The starting design was a 75-residue minibinder that laid two helices against a polyketide cyclase from Micrococcales.

Target sequence: MTHDLSGSATVRWTTTASPERVWSVIEDGWTYAAWVVGASRVRSVDASWPAEGSDLHHSVGVWPLVRDDRTSVVEIDPSRMRIVLRARVRPFGTQLVEIEVARRTEGTMVTMREDASGGLAGLVPRPVRQVGLTARNREALHRLCLLAERETHVEEV

Starting binder sequence: SIIITLKHLYVLYKIDQMFMQEVFDSFGRAAEEDAGLSPEEKLAKRTERDQKLVDKRMRRFMIAFAIYVYNLKNQ

Predicted complex (target, then binder):
């Protein structure tokens, strides 16, 4: 499988939180519904999360259009603070999401790339789809970074 | 109607904003409320609080949808 998302919708967000704090939020699968826009609840998280191949089970959507689905880790490189997730939204297909956390002099830059494949997402013209992904993913990164800026995440590992 | 639908989308956005504020408020209280608890107990409490807030968001979505349907029927 190809995990190169360089041609996909890309968003970045900068935070004063350390890279390790940002990464710790990602490693705590139970935070998923708090920062991932569209995820309505977390039902379970594999004990091995975020190991490659591990799953997080969640619900997607707003009532009454709510479906239970899962997100899987398809690639992780802790030394690069990089993770690739496969999020399944059954009627709209599968999404690959790459998140990379990079150290900066006075904080952290988080990069998210996402591409939607398969399903009903293919019915949406690419420019429209890219605008929507960009807006959603900027908000998700904003939420992720705000969660990282709070100090409670250290105690969840 | 497009106007009623756009209003509904705005309400959903506001519900999400309320959720984020409630999550941030709960983080600010967790250090005090969970003082002295074991790591296992802190995780359980955080999970419970997060699930309650997520469930509250879902209930707000359900109420908003009922209002949306009412407005469509009565335009």
């Amino acid at each position: 499988m190809t995990h190169d998302l360089s041609g996909s919708a890309t968003v970045r967000w900068t935070t004063t939180a350390s890279p390790e704090r940002v990464w710790s939020v990602i490693e705590d699968g139970w935070t998923y519904a708090a920062w991932v826009v569209g995820a309505s609840r977390v039902r379970s998280v594999d004990a091995s999360w975020p190991a490659e191949g591990s799953d997080l089970h969640h619900s997607v959507g707003v009532w009454p259009l709510v479906r239970d689905d899962r997100t899987s880790v398809v690639e992780i490189d802790p030394s690069r603070m990089r993770i690739v997730l496969r999020a399944r939204v059954r009627p709209f297909g599968t999404q690959l999401v790459e998140i990379e956390v990079a150290r900066r002099t006075e904080g952290t830059m988080v990069t998210m790339r996402e591409d939607a494949s398969g399903g009903l997402a293919g019915l949406v013209p690419r420019p429209v789809r890219q605008v929507g992904l960009t807006a959603r993913n900027r908000e998700a990164l904003h939420r992720l970074c705000l969660l990282a800026e709070r100090e409670t995440h250290v105690e969840e590992v | 109607s497009i106007i009623i639908t756009l209003k509904h989308l705005y309400v959903l956005y506001k519900i999400d904003q309320m959720f984020m504020q409630e999550v941030f408020d709960s983080f600010g209280r967790a250090a005090e409320e969970d003082a002295g608890l074991s790591p296992e107990e802190k995780l359980a409490k955080r999970t419970e609080r997060d699930q309650k807030l997520v469930d509250k968001r879902m209930r707000r979505f359900m109420i908003a949808f009922a209002i949306y349907v009412y407005n469509l029927k009565n335009q």

All structures and binding effects here were computed rather than measured, and may be mistaken.

On the binder's first helix, Asp16 formed a salt bridge with target Arg143, while Phe19, Met20 and Phe27 rested against target Ala34, Arg143 and Arg150, respectively. On the second, Arg46 and Asp55 paired with target Asp28 and Arg41. Farther along, Met58, Phe61, Met62 and Phe65 covered a hydrophobic stretch of the target around Trp63. This design was the first parent, and each parent stayed until a variant outranked it.

## Variant 1: F19T and M62V

The prediction flagged F19T with M62V as probably binding more loosely than the parent. Binder Phe19 and Met62 had touched target Ala34 and Trp63, but the variant could not be placed reliably. Both replacements are smaller and β-branched, which may have cost packing and helix stability.

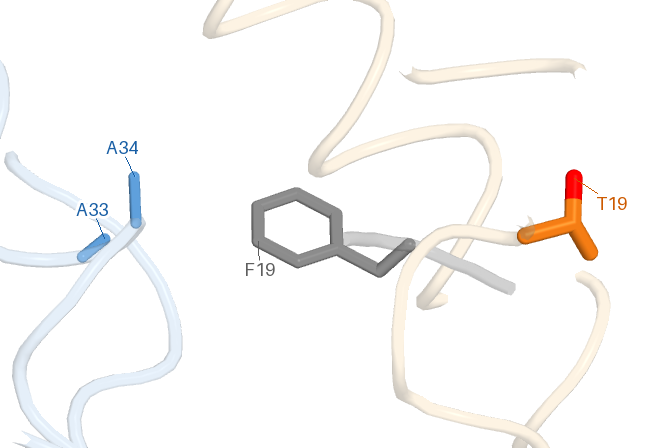
F19T near target Ala33 and Ala34, with the variant laid onto the parent's pose, the old side chain gray, the new one orange and target residues blue. Throughout, dashed lines are the polar contacts of just the one model drawn; the text counts only contacts that most of the models share.

## Variant 2: F19L and V54A

Once F19L and V54A were introduced, predicted binding weakened. Both shortened side chains that had met the target, at Ala34 and Arg41 respectively. Lost packing is plausible, though no dependable pose was available to show it.

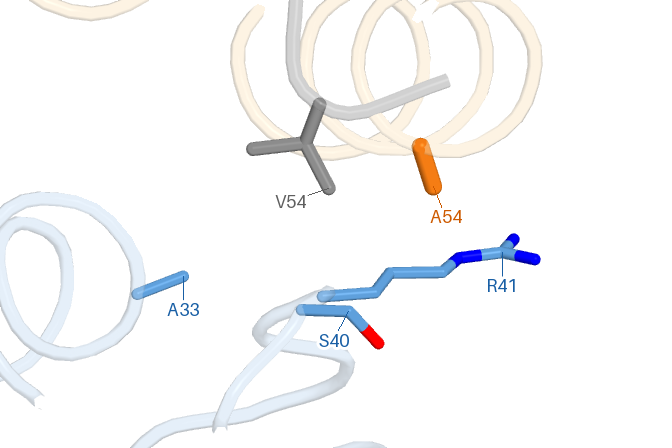
V54A near target Ala33, Ser40 and Arg41.

## Variant 3: V54Y and F61Q

The modeled complex suggested that V54Y with F61Q tightened binding. Binder Tyr54 reached target Ser40 as well as Arg41. Gln61 kept the phenylalanine's contact with target Val62 and added a hydrogen bond to the backbone of Trp63, showing how even a hydrophobic loop offers polar partners.

Among other shifts, binder Leu43 met target Trp30 and binder Asp55 lost its salt bridge. The gains apparently outweighed the losses, and both changes entered the new parent.

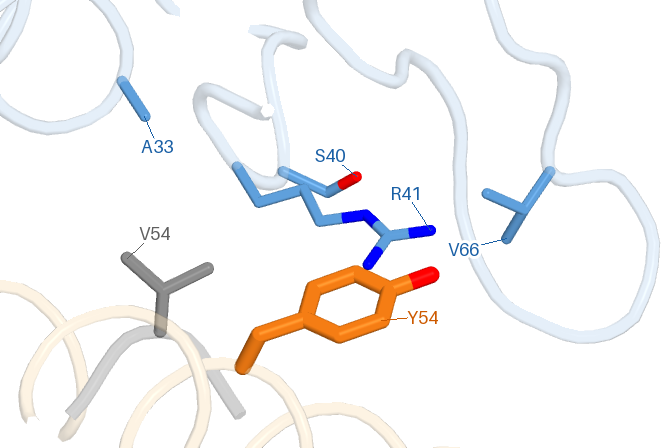
V54Y near target Ala33, Ser40, Arg41 and Val66.

## Variant 4: D25W and R46I

D25W with R46I was flagged as probably looser in predicted binding. Binder Ile46 still touched target Trp30 but could not replace arginine's salt bridge to Asp28, and the new Trp25 only grazed target Arg150. Contacts gained elsewhere apparently did not compensate.

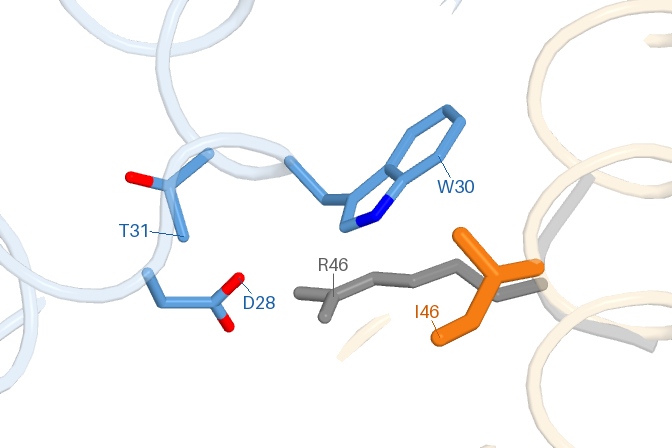
R46I near target Asp28, Trp30 and Thr31.

## Variant 5: R46L

With R46L alone, the design became a weaker binder in the prediction. Leucine preserved the packing against target Trp30 but gave up the bridge to Asp28, and binder Met20 slipped off target Ala34. This suggested that arginine's charge mattered beyond its bulk.

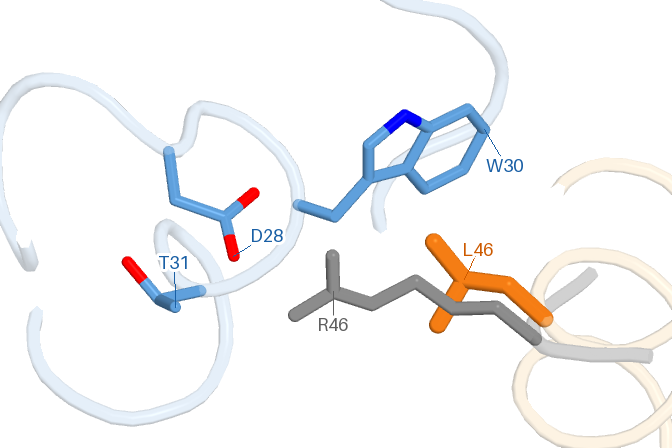
R46L near target Asp28, Trp30 and Thr31.

## Variant 6: D16N

The model suggested that D16N loosened binding. Binder Asp16 had paired with target Arg143, whereas asparagine found no lasting contact. Because the two side chains are nearly the same shape, the missing charge was the likely cause.

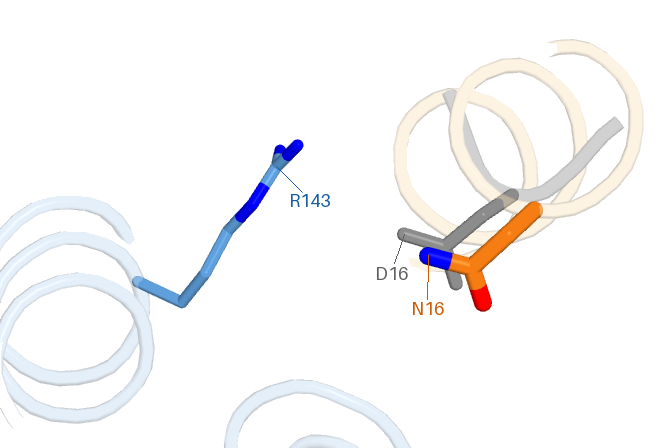
D16N beside target Arg143.

## Variant 7: R46H and F65L

The prediction marked R46H with F65L as probably looser than the parent. Binder His46 stayed against target Trp30 without bridging to Asp28, while Leu65 held target Trp63 but no longer reached Pro64. Either loss could have contributed, as could shifts in packing along the first helix.

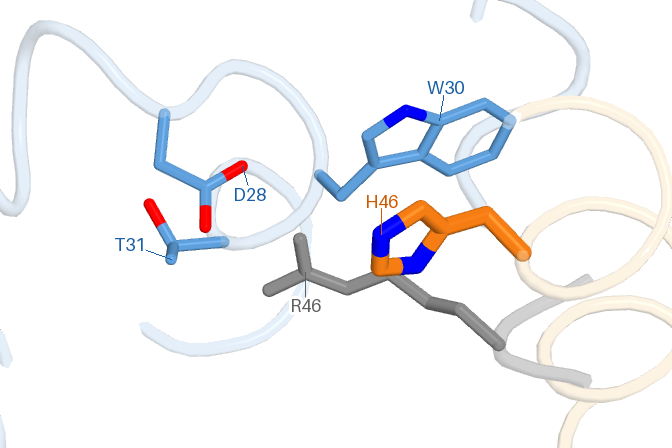
R46H near target Asp28, Trp30 and Thr31.

## Variant 8: F19H

Once F19H was introduced, predicted binding was neither tighter nor weaker. In this parent, Phe19 only brushed target Ala33 and Ser40, so little seemed to be lost when histidine made no steady contact. Phenylalanine was retained.

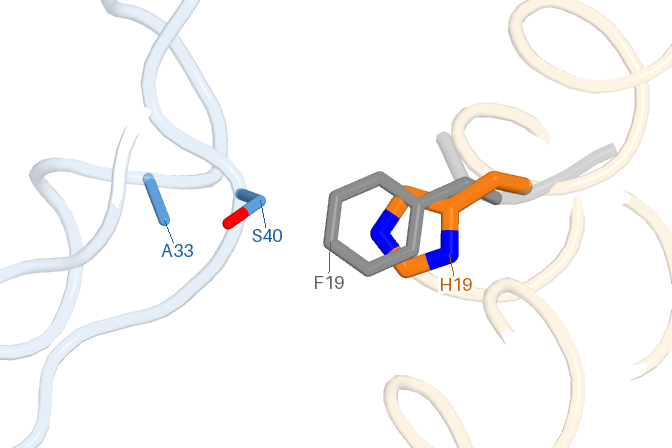
F19H near target Ala33 and Ser40.

## Variant 9: Y54I and F65M

Modeling suggested that Y54I with F65M greatly loosened binding. The binder lost aromatic rings that had lain against target Ser40 and Arg41, and against Trp63 and Pro64. No trustworthy pose emerged, and the two effects could not be separated.

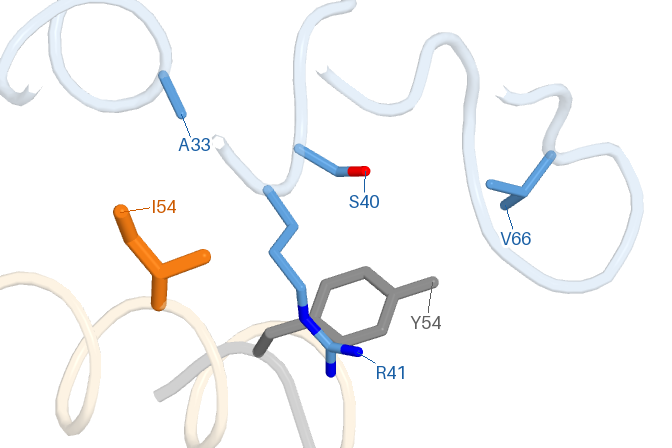
Y54I near target Ala33, Ser40, Arg41 and Val66.

## Variant 10: V23I

V23I was flagged as probably indistinguishable from the parent in predicted binding. Both side chains rested on target Ala34, and the extra carbon found no new partner. Valine stayed.

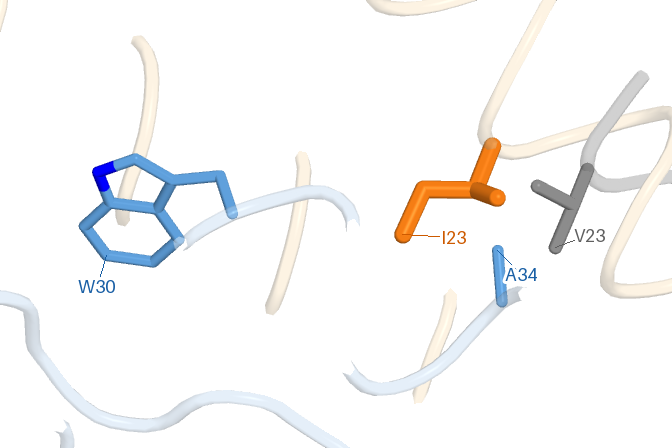
V23I near target Trp30 and Ala34.

## Variant 11: K14R and K52A

With K14R and K52A in place, the binder was computed to be neither tighter nor weaker. Neither position engaged the target steadily before or after, which probably explains the indifference. Both lysines were kept.

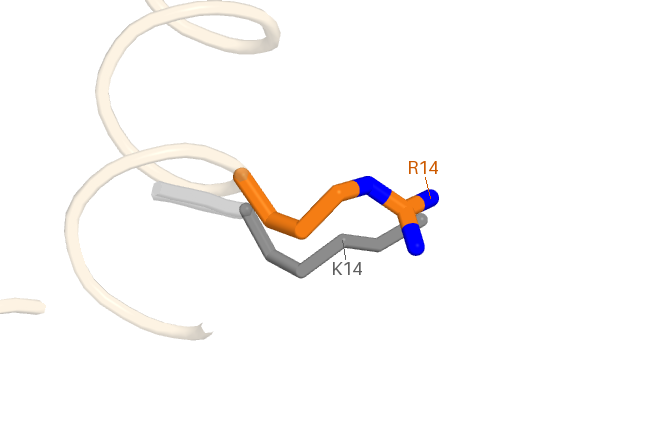
K14R, with no target residue close enough to be drawn.

## Variant 12: F19N and Q61M

The modeled complex suggested that F19N with Q61M loosened binding. Binder Met61 lay against target Val62 and Trp63 without the backbone hydrogen bond, binder Met58 lost its hold on Trp63, and Asn19 found no steady partner. The tolerance of F19H pointed toward Q61M as the cause, without isolating it.

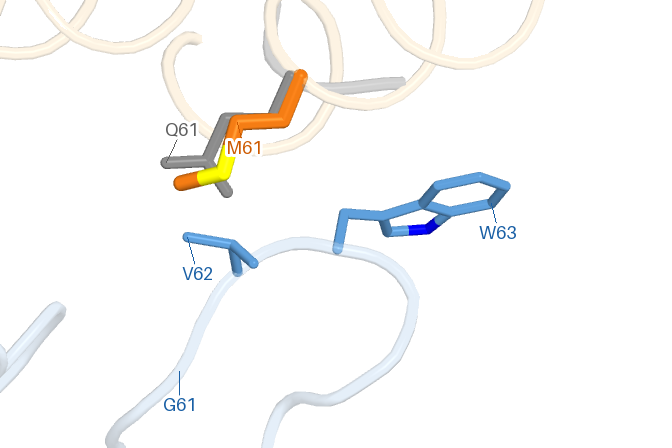
Q61M near target Gly61, Val62 and Trp63.

## Variant 13: L43M

The prediction rated L43M as probably no different from the parent. Methionine covered target Trp30 as leucine had, an apparently even exchange of hydrophobic side chains that was not carried forward.

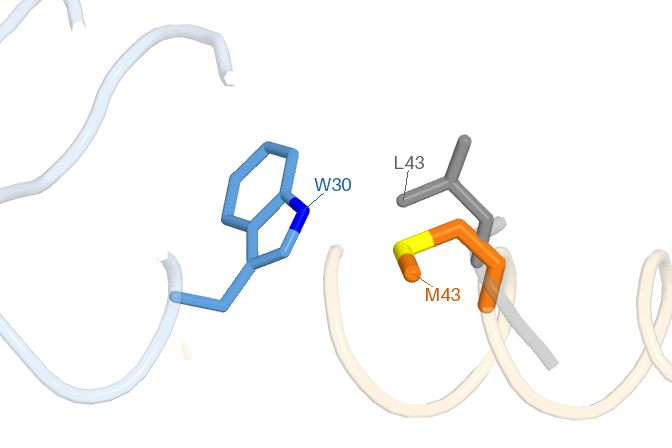
L43M beside target Trp30.

## Variant 14: M20Y and F24I

Once M20Y and F24I were introduced, expected affinity stayed about the same. Binder Tyr20 kept target Arg143 and traded Ala34 for Leu146, while Ile24 released target Leu146 but kept Leu147 and Arg150. Gain and loss may have canceled, and the parent stood.

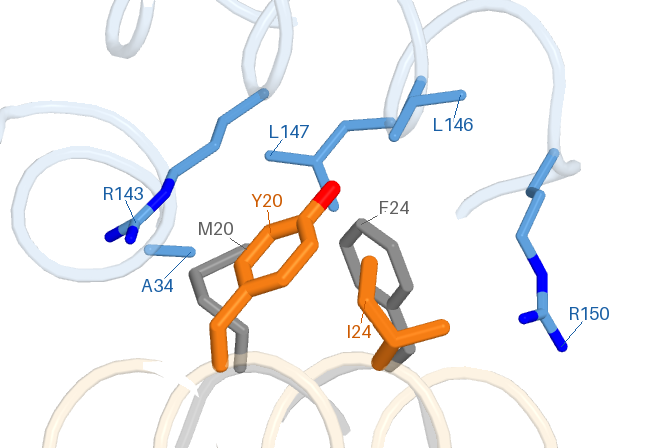
M20Y and F24I near target Ala34, Arg143, Leu146, Leu147 and Arg150.

## Variant 15: R46K and Q61V

The model suggested that R46K with Q61V loosened binding sharply. Lysine keeps a positive charge with less reach, whereas valine has no side-chain amide to offer the backbone of target Trp63. Without a reliable pose, the cause remained open.

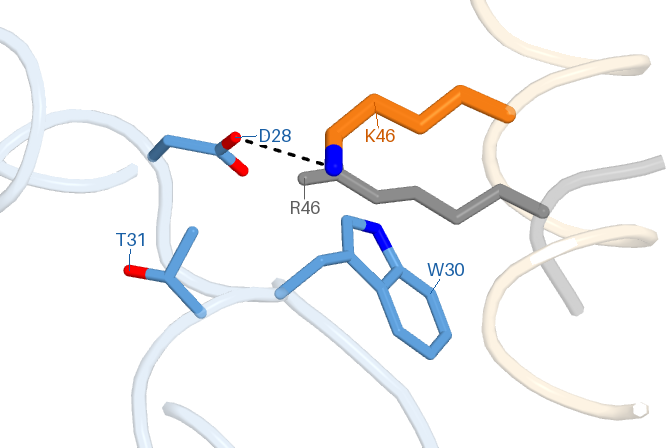
R46K near target Asp28, Trp30 and Thr31.

## Variant 16: F24L

The prediction flagged F24L as probably much tighter than the parent. Binder Leu24 still packed against target Leu146 and Leu147, and its backbone now hydrogen-bonded to Arg150, which binder Phe27 also reached. Binder Met20 and Gln51 lost contacts with target Ala34 and Arg41, respectively.

Leucine, smaller than phenylalanine and without isoleucine's β-branch, may have let the helix settle better, though the contacts hardly explain so large a gain. This variant became the parent.

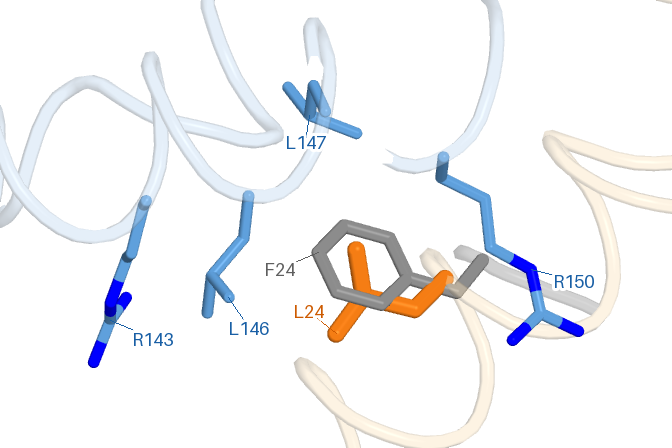
F24L near target Arg143, Leu146, Leu147 and Arg150.

## Variant 17: Q61V

With Q61V alone, the design became a far weaker binder in the prediction. Valine scarcely reached target Trp63 and lost both the backbone hydrogen bond and the packing against Val62. Renewed polar contacts with target Arg41 did not compensate, suggesting that glutamine's length and amide both mattered.

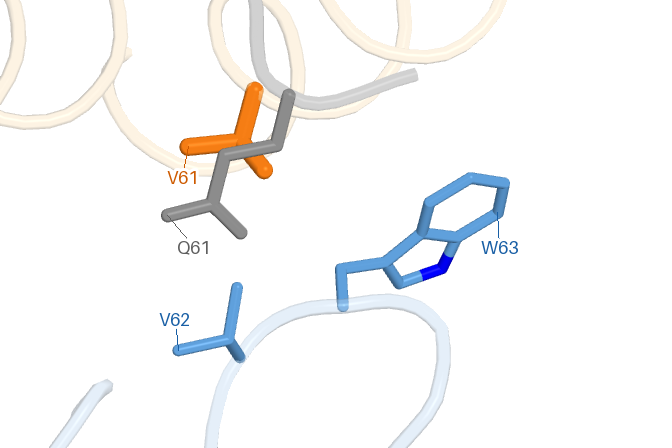
Q61V near target Val62 and Trp63.

## Variant 18: T47H

The modeled complex suggested that T47H tightened binding. Binder Thr47 had only skimmed target Trp30, whereas histidine packed against it and hydrogen-bonded to Asp28. A polar ring plausibly suited these aromatic and acidic neighbors. Binder Leu43 and Arg46 ceded their contacts with Trp30, while the first helix gained packing. The change was kept.

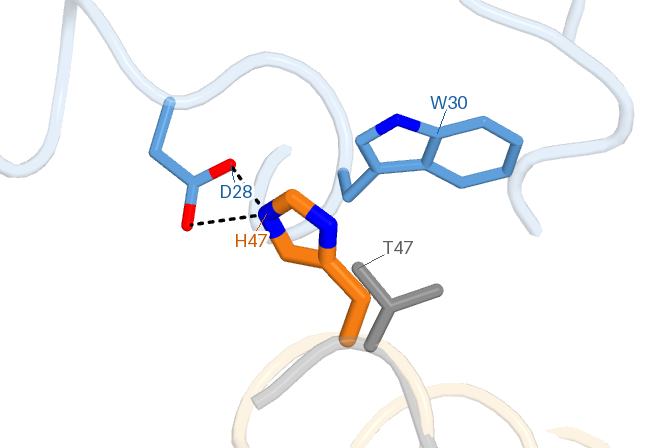
T47H near target Asp28 and Trp30, with the old binder laid onto the new pose.

## What the target wants from a binder

The best design was variant 18, which carried F24L, T47H, V54Y and F61Q and was predicted to bind far more tightly than the start.

Final binder sequence: SIIITLKHLYVLYKIDQMFMQEVLDSFGRAAEEDAGLSPEEKLAKRHERDQKLYDKRMRRQMIAFAIYVYNLKNQ

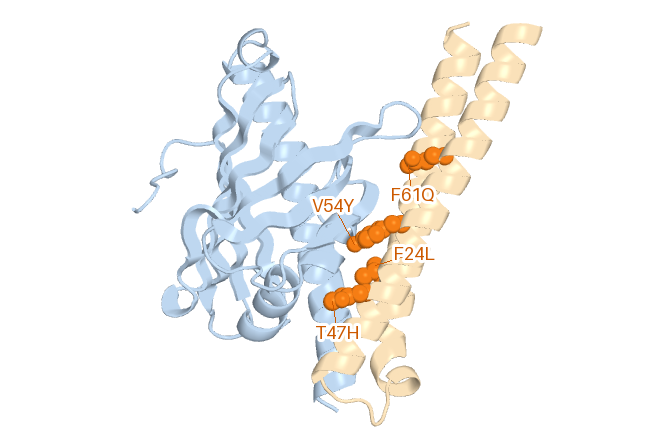
The final complex, with the target pale blue, the binder pale orange and side chains that differ from the start as orange spheres.

On the binder's first helix, the predictions favored a negative charge at position 16 facing target Arg143, and leucine at 24 against target Leu146 and Leu147. On the second, they favored arginine at 46 and histidine at 47 beside target Asp28 and Trp30.

They also favored side chains that both pack and bond to the target's backbone. In the final model, binder Tyr54 did so around target Ala33 and Ala34, and Gln61 at target Val62 and Trp63, flanked by the binder's hydrophobic Met58, Met62 and Phe65.

Binder positions 14, 23, 43 and 52 tolerated the changes tried. The predictions argued against removing the charge at 16 or 46, replacing Gln61 with a purely hydrophobic residue or, on the evidence of paired changes only, giving up the aromatic rings at 54 and 65.